Scientist: How does the starting antibody Fv sit on its target, 4a-hydroxytetrahydrobiopterin dehydratase?

Target: MWSQEENCLYGSFRFTDFSEAFAFITQVALLAEKYQHHPTIKITFNKVELWLNTHDAGDIITSKDTKLAEAISELLA

Starting design: VH: QVQLQQSGPRLVRPSQTLSLTCAISGDSLANRYVLWSWIRQSPSRGLEWLGRTVLKENKPDDYAVSVKSRITVNPDTSRNQFTLQLNSVTPEDTALYYCARRGGEGRVVEDYFEYWGQGTLVTVSS VL: QSALTQPASVSGSPGQSITISCTGTSSDVGDYDEVSWYQQHPDKAPKVLLYEVSKRPSGVSSRFSGSKSGNTASLTISGLQAEDQADYHCSSYTDGNEVVFGGGTKLTVL

Structure prediction before any mutation:
Amino acid sequence: MWSQEENCLYGSFRFTDFSEAFAFITQVALLAEKYQHHPTIKITFNKVELWLNTHDAGDIITSKDTKLAEAISELLA
Amino acid sequence: QVQLQQSGPRLVRPSQTLSLTCAISGDSLANRYVLWSWIRQSPSRGLEWLGRTVLKENKPDDYAVSVKSRITVNPDTSRNQFTLQLNSVTPEDTALYYCARRGGEGRVVEDYFEYWGQGTLVTVSS
Amino acid sequence: QSALTQPASVSGSPGQSITISCTGTSSDVGDYDEVSWYQQHPDKAPKVLLYEVSKRPSGVSSRFSGSKSGNTASLTISGLQAEDQADYHCSSYTDGNEVVFGGGTKLTVL
């Protein structure tokens, strides 16, 4: 579900339509606020791409990233 | 396993309505994360996507431009099936008709059609 | 006619490699990586070989590979075998989210 790309956890997910994809990123935004940890989010029609890393740790992957990734993964079930 | 079973008449007269049914097992038509499609195949046009179920508000891209004035795709959640209605048919509507669903699980869909019905050859002639 | 252009037929001998092209526009092939390829044997429904230009679903032989350059996607079959004789279809999405198919290519294994 998540892969390591350079210094990021990367996820790419496709949905039925734009509305379903946008609903997903809205839920991702709520999780990002809750954890005070914010991904890079790209939406292209029905495709959402996410990049997670920790800037104040030198743009690397930390436990903040893996915890957020796990929470986001639960939204997709 | 997801399975699609088609039924409907194989001969339709010109100017009438072509109606086909696709029954679903191993999944639910009420699944709000997927859409269900009709695709046809003829020697002259190859594969041609016609349209999909409308589980939410109608969208401009639910039906192919080539047929949108004549086509309706209706869900029947109580029978877990969906239908194709194509009005005012001509011999150029003679084709092998498939119902199909994209791959994917949960909220995620794939870019390709994974599940296909068995196909129904519909002939439009007098 | 089909929205995507494929050659009507290609042929090759066992063991050779062949390539089938699929040409569209920037709005369906060029700008997005949404090209899929299907194999279809007689009297059977199409079966996906590749999606997102070059990805293979589980169970599909690595002899099938895909690429894209500009507005043209390509399917390459290496180590051609008799059972590869079939029709091959490309598909993609338009920017209006319609699905479009190529006209199909009949592959003959000599």

Colleague: All structures and outcomes here are computed, not measured. H: and L: mark the antibody's heavy and light chains, numbered sequentially; unprefixed residues are the target's.

H:Arg32, H:Lys56 and H:Lys59 meet an acidic patch, Asp17 and Glu20. CDR-H3 runs along Arg14 to Thr16 and reaches helix residues Gln27 and Leu76, while H:Asp111 and L:Glu34 pair with Arg14.

Scientist: What does H:Lys59→Asp + H:Arg102→Trp do?

Colleague: The lysine salt-bridges Asp17; the arginine sits near the like-charged Arg14. Predicted binding is greatly reduced, with no reliable pose. Aspartate may repel Asp17, though the bulky tryptophan could contribute.

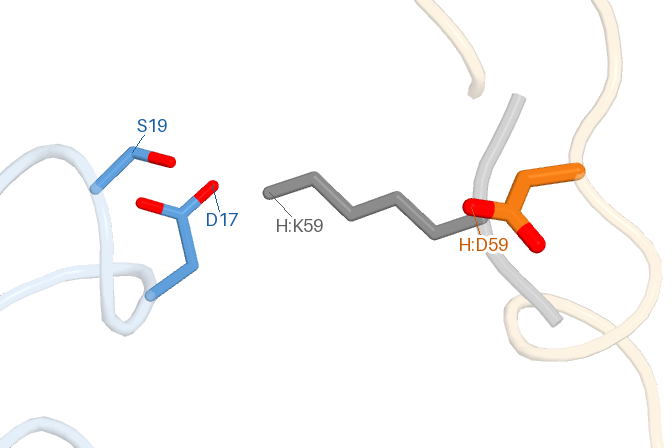
H:Lys59→Asp overlaid on the earlier pose near Asp17 and Ser19, with the old side chain gray, the new orange and the target blue. Each close-up shows one of several predicted models, with close polar atoms joined by dashes; a bond that most other predictions lack is treated as absent in the text.

Scientist: And H:Val34→Asp + H:Val109→Gln?

Colleague: H:Val34 grazes Thr16; H:Val109 lies against Phe15 and Thr16 and pairs backbones with Arg14. This is a poorer predicted binder, uncertainly placed. Polar replacements may disturb the valines' packing.

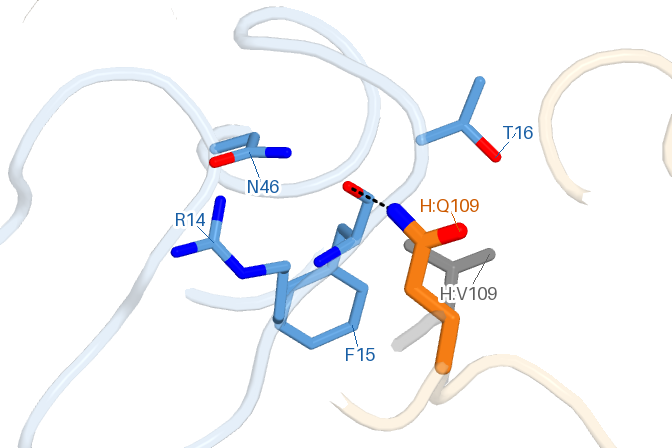
H:Val109→Gln beside Arg14, Phe15 and Thr16.

Scientist: What about H:Val108→Trp + L:Tyr32→Leu?

Colleague: The valine brushes Arg14 and Leu76; the tyrosine rests on Phe45. The pair is expected to hurt badly. No clear pose emerges, so crowding by tryptophan is only a guess.

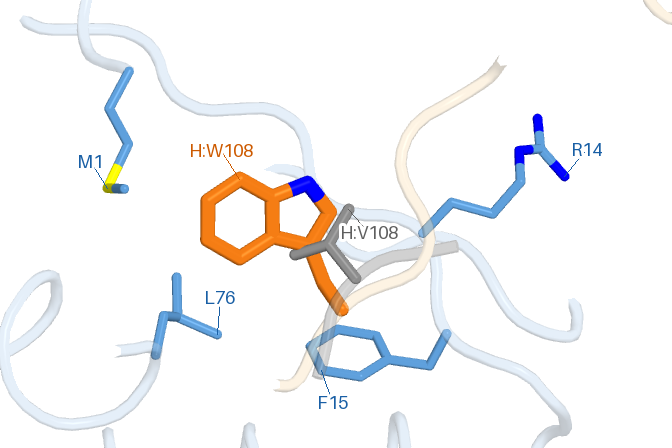
H:Val108→Trp near Arg14, Phe15 and Leu76.

Scientist: H:Arg107→Phe + H:Val108→Asp?

Colleague: Beside that lightly engaged valine, H:Arg107 packs against Phe15 and Leu76 and hydrogen-bonds to Gln27 and the Leu75 and Leu76 backbones. Predicted binding is sharply reduced, and placement is unresolved. Phenylalanine's inability to make side-chain hydrogen bonds may matter.

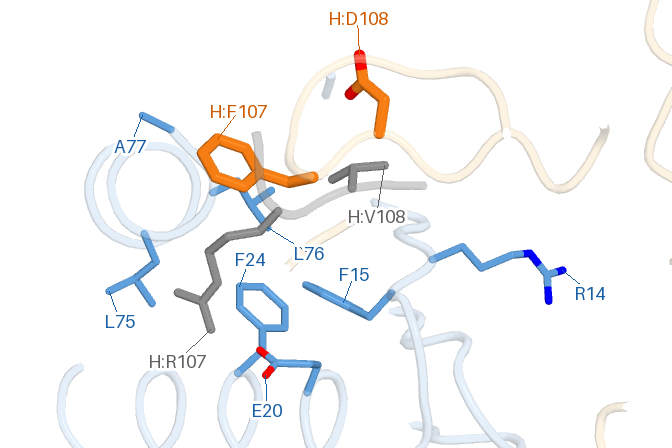
H:Arg107→Phe + H:Val108→Asp overlaid on the earlier pose near Phe15, Leu75 and Leu76.

Scientist: How does H:Arg102→Ile + H:Gly103→Ser fare?

Colleague: The arginine neighbours Arg14; the glycine has no lasting contact. The variant is a poorer predicted binder, without a dependable pose. Altered loop shape might outweigh any relief of repulsion.

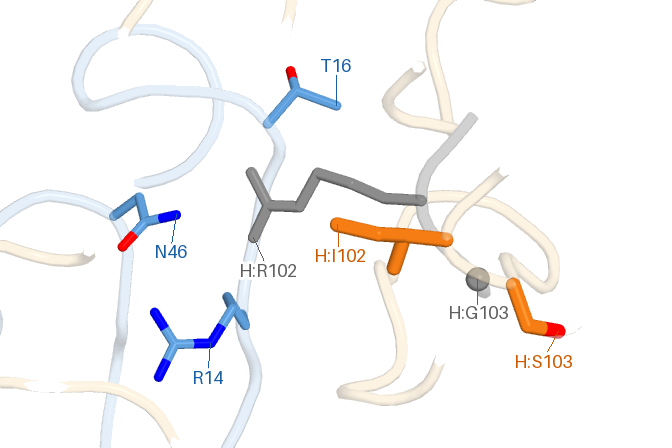
H:Arg102→Ile + H:Gly103→Ser near Arg14, Thr16 and Asn46.

Scientist: And H:Tyr33→Thr + H:Val108→Met?

Colleague: The tyrosine leans on Glu20, its backbone bonded to Thr16; the valine skims Arg14 and Leu76. Predicted binding is essentially unchanged. Threonine keeps the backbone bond and methionine packs against Phe13 and Leu76, but the Glu20 packing and H:Arg32's salt bridge go. Gains and losses may cancel.

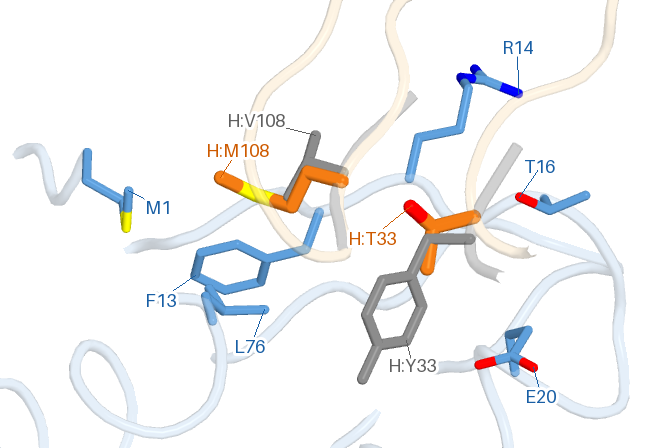
H:Tyr33→Thr + H:Val108→Met with Phe13, Thr16, Glu20 and Leu76.

Scientist: What of L:Tyr93→Phe + L:Asp95→Tyr?

Colleague: Neither CDR-L3 residue touches the target steadily. Predicted binding is improved, and this becomes the current lead. L:Tyr95 covers Thr44 and Phe45, L:Glu52 reaches Arg14, and L:Phe93 stays unengaged. The wider footprint may help, but neither substitution is isolated.

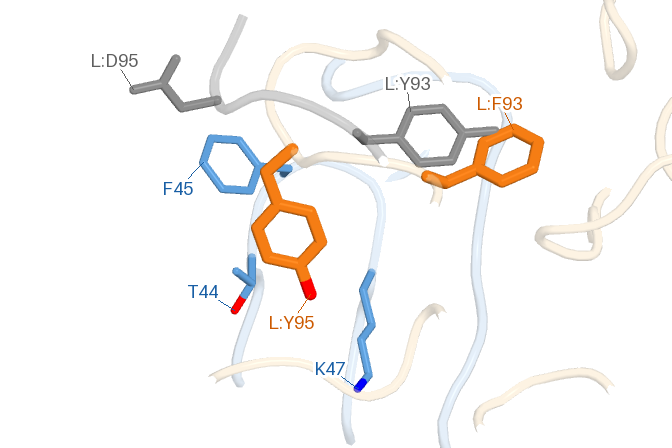
L:Tyr93→Phe + L:Asp95→Tyr near Thr44, Phe45 and Lys47.

Scientist: From that lead, L:Glu34→Arg + L:Tyr95→Trp?

Colleague: The glutamate salt-bridges Arg14; the tyrosine has its new packing. Predicted binding stays about level. Arginine lies against Arg14 despite their like charges, and tryptophan only grazes Phe45, suggesting neither original contact is essential.

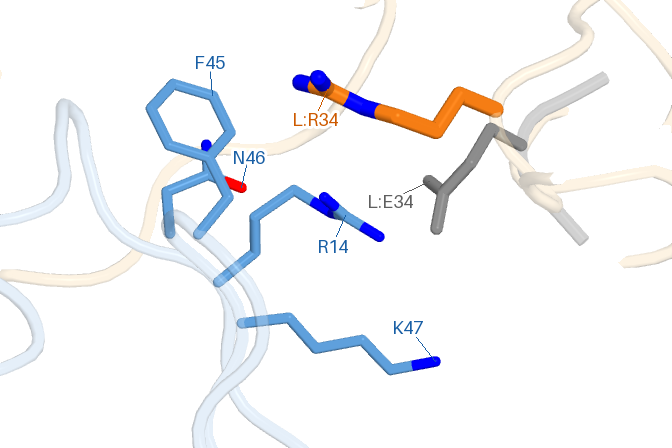
L:Glu34→Arg near Arg14 and Phe45.

Scientist: H:Arg32→Leu + H:Arg102→Lys?

Colleague: H:Arg32 pairs with Glu20; H:Arg102 now brushes Thr16 and Asn46. Little difference is expected. Leucine scarcely reaches Thr16, and lysine holds no contact. The lost bridge may be dispensable because H:Lys56 also serves Glu20.

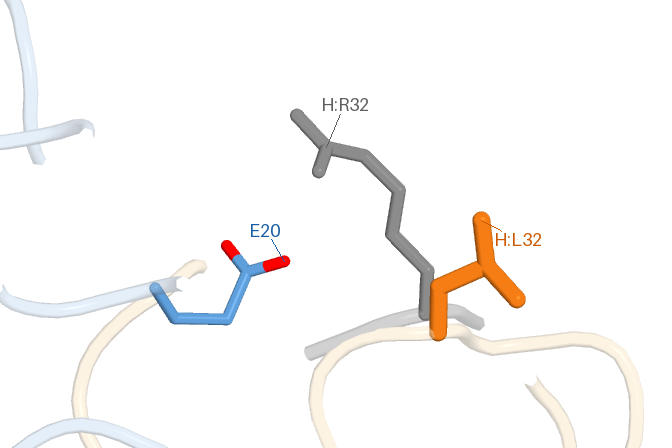
H:Arg32→Leu beside Glu20.

Scientist: What happens with H:Glu105→Asp + H:Arg107→Ser?

Colleague: The glutamate just reaches Leu76, while the arginine engages Phe15, Gln27, Leu75 and Leu76. This is a far poorer predicted binder, with no settled placement. Serine is probably too short to span those contacts.

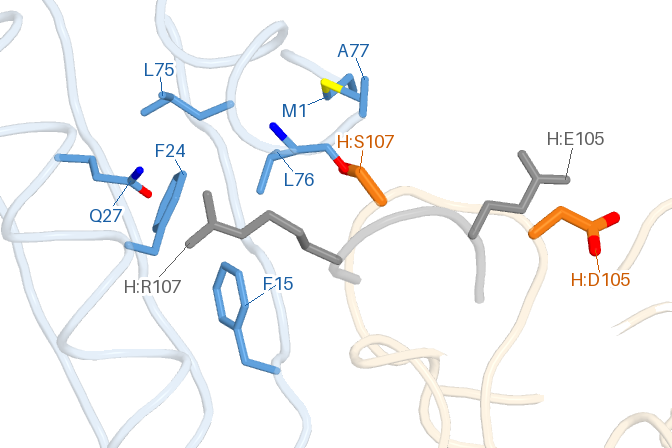
H:Glu105→Asp + H:Arg107→Ser overlaid on the earlier pose near Gln27, Leu75 and Leu76.

Scientist: And H:Tyr33→Arg + H:Arg107→Trp?

Colleague: The tyrosine contacts Thr16 and Glu20; H:Arg107 holds that same network. Together the substitutions are expected to hurt. H:Arg33 salt-bridges Glu20, and tryptophan hydrogen-bonds to Glu20 while packing across Phe15, Ala23, Phe24, Gln27 and Leu76. Broad packing apparently cannot replace the bonds to Gln27 and the helix backbone.

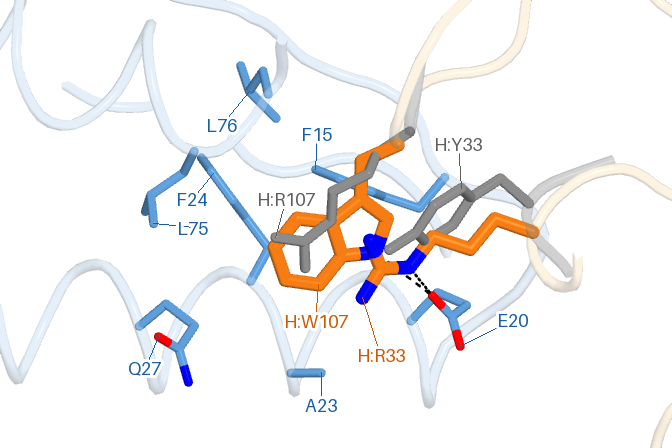
H:Tyr33→Arg + H:Arg107→Trp with Glu20, Phe24, Gln27 and Leu76.

Scientist: H:Val34→Asn + H:Arg102→Asp?

Colleague: Both originals skim Thr16, the arginine also Asn46. Predicted binding is reduced. Neither replacement holds a contact, H:Tyr33 leaves Glu20, and H:Lys59's salt bridge to Asp17 becomes simple packing, so the cost may be indirect.

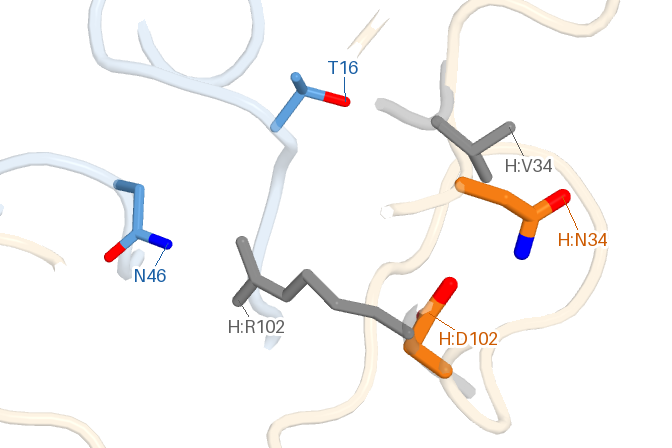
H:Val34→Asn + H:Arg102→Asp near Thr16 and Asn46.

Scientist: How about H:Val108→Pro + L:Tyr32→Leu?

Colleague: In the current lead, the valine rests on Leu76 and the tyrosine lacks a steady partner. Predicted binding is greatly reduced, leaving the pose undetermined. Proline may distort CDR-H3, although L:Tyr32→Leu has now accompanied two large losses.

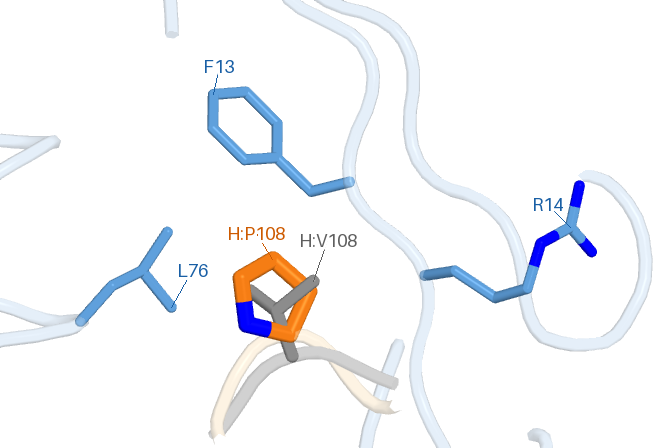
H:Val108→Pro near Phe13, Arg14 and Leu76.

Scientist: H:Val34→Tyr + H:Arg107→Phe?

Colleague: The valine grazes Thr16; the arginine bonds to Gln27 and the helix backbone. The result is a much poorer predicted binder with no trustworthy pose. Losing arginine's hydrogen bonds is again a plausible cause.

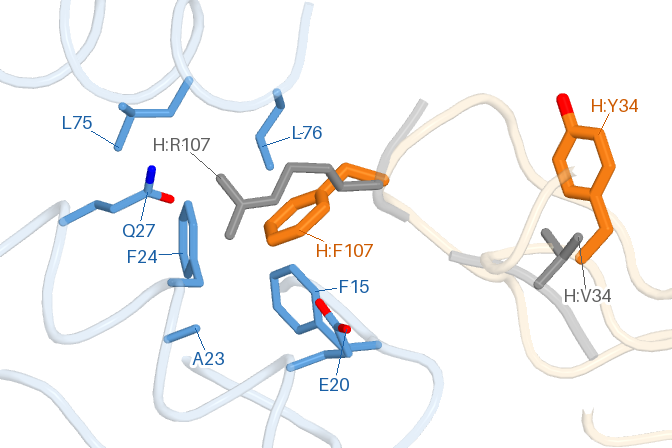
H:Val34→Tyr + H:Arg107→Phe with Phe15, Gln27, Leu75 and Leu76.

Scientist: What does H:Asp111→Glu + L:Tyr95→Phe do?

Colleague: The aspartate packs and pairs with Arg14; the tyrosine covers Thr44 and Phe45. Predicted binding is roughly unchanged. Glutamate stays against Arg14, trading the salt bridge for a possibly compensating hydrogen bond to Asn46. Phenylalanine loses contact, so packing there doesn't readily explain the earlier gain.

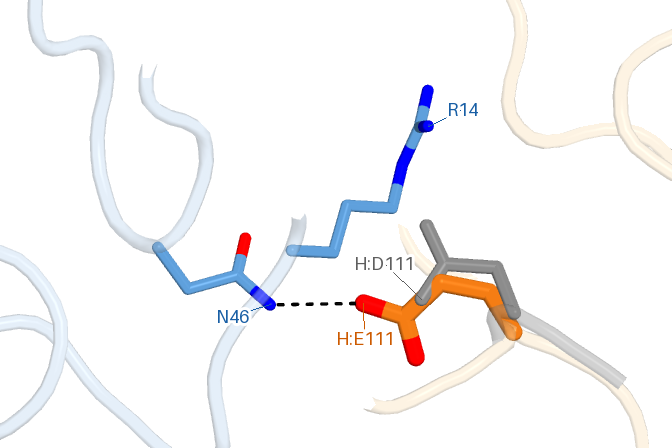
H:Asp111→Glu beside Arg14 and Asn46.

Scientist: And H:Asp111→Gly + L:Asp33→Thr?

Colleague: H:Asp111 bridges to Arg14, which L:Asp33 only brushes. This pair is expected to hurt. Glycine holds no contact, threonine skims Lys47, and H:Arg107 loses its backbone bond to Leu76. Removing the side chain against Arg14 may loosen CDR-H3.

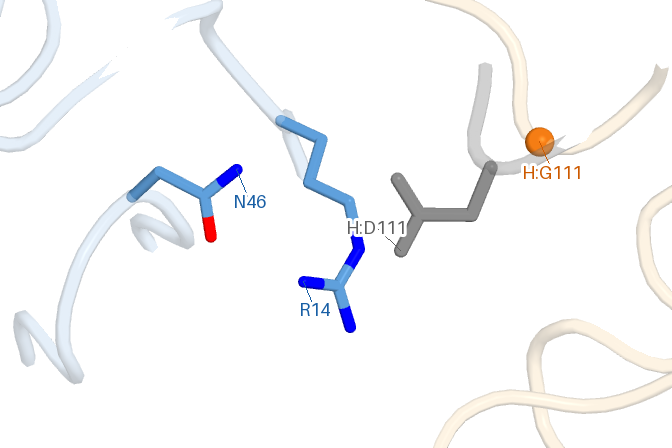
H:Asp111→Gly beside Arg14 and Asn46.

Scientist: H:Lys56→Arg + L:Glu34→Thr?

Colleague: The lysine salt-bridges Asp17 and Glu20, the glutamate Arg14. This is a better predicted binder and becomes the current lead. Arginine keeps both bridges; threonine hardly touches Arg14. Elsewhere, H:Arg102 hydrogen-bonds to Thr16's backbone, H:Asp111 bonds to Asn46, and L:Tyr32 regains Phe45. That resettling may explain the gain, whichever substitution causes it.

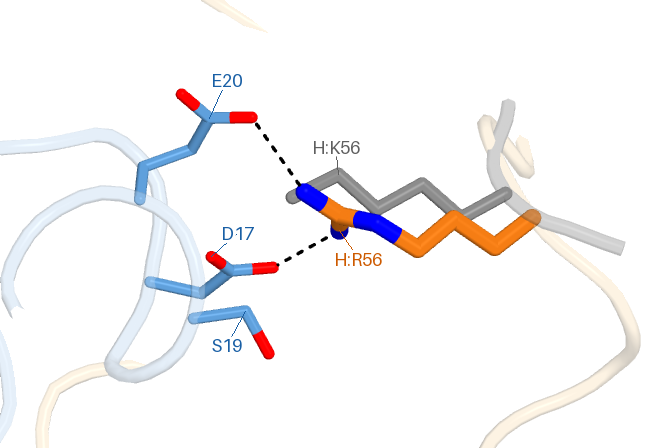
H:Lys56→Arg near Asp17, Ser19 and Glu20.

Scientist: On that lead, H:Leu35→Ile + H:Arg102→Glu?

Colleague: The leucine rests on Thr16, whose backbone bonds to the arginine. Predicted binding is severely reduced. Isoleucine keeps the packing and glutamate salt-bridges Arg14, but the pose shifts, costing H:Tyr33 its contacts and H:Lys59 its bridge. The new charge pair may pull the antibody out of position.

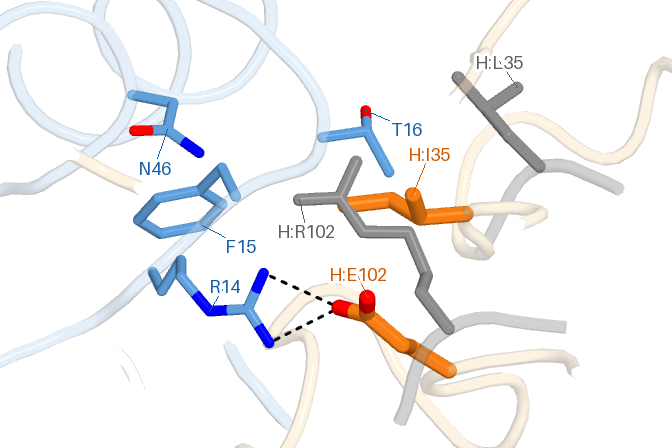
H:Leu35→Ile + H:Arg102→Glu near Arg14, Phe15 and Thr16.

Scientist: Which design is best overall?

Colleague: The one carrying H:Lys56→Arg + L:Glu34→Thr + L:Tyr93→Phe + L:Asp95→Tyr. It is a far better predicted binder than the start, with an interface modelled at moderate confidence.

Final design: VH: QVQLQQSGPRLVRPSQTLSLTCAISGDSLANRYVLWSWIRQSPSRGLEWLGRTVLRENKPDDYAVSVKSRITVNPDTSRNQFTLQLNSVTPEDTALYYCARRGGEGRVVEDYFEYWGQGTLVTVSS VL: QSALTQPASVSGSPGQSITISCTGTSSDVGDYDTVSWYQQHPDKAPKVLLYEVSKRPSGVSSRFSGSKSGNTASLTISGLQAEDQADYHCSSFTYGNEVVFGGGTKLTVL

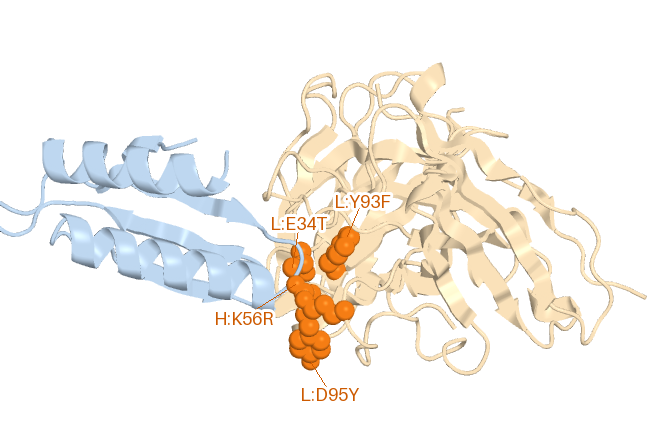
The final complex, target pale blue and binder pale orange, with side chains changed from the start as orange spheres.

Scientist: So what does this target want?

Colleague: The predictions favor arginine at H:107, bonding to Gln27 and Leu75's backbone, valine at H:109 along Arg14 to Thr16, and an acid at H:111 against Arg14. They favor positive side chains at H:56 and H:59 facing the acidic patch, valine or methionine at H:108 beside Leu76, and arginine or lysine at H:102. Near Phe45, they favor keeping L:Tyr32 and an aromatic at L:95.

They disfavor acids at H:59 or H:102, serine or aromatics at H:107, and glycine at H:111. Because the substitutions come in pairs, each single-position preference remains an inference.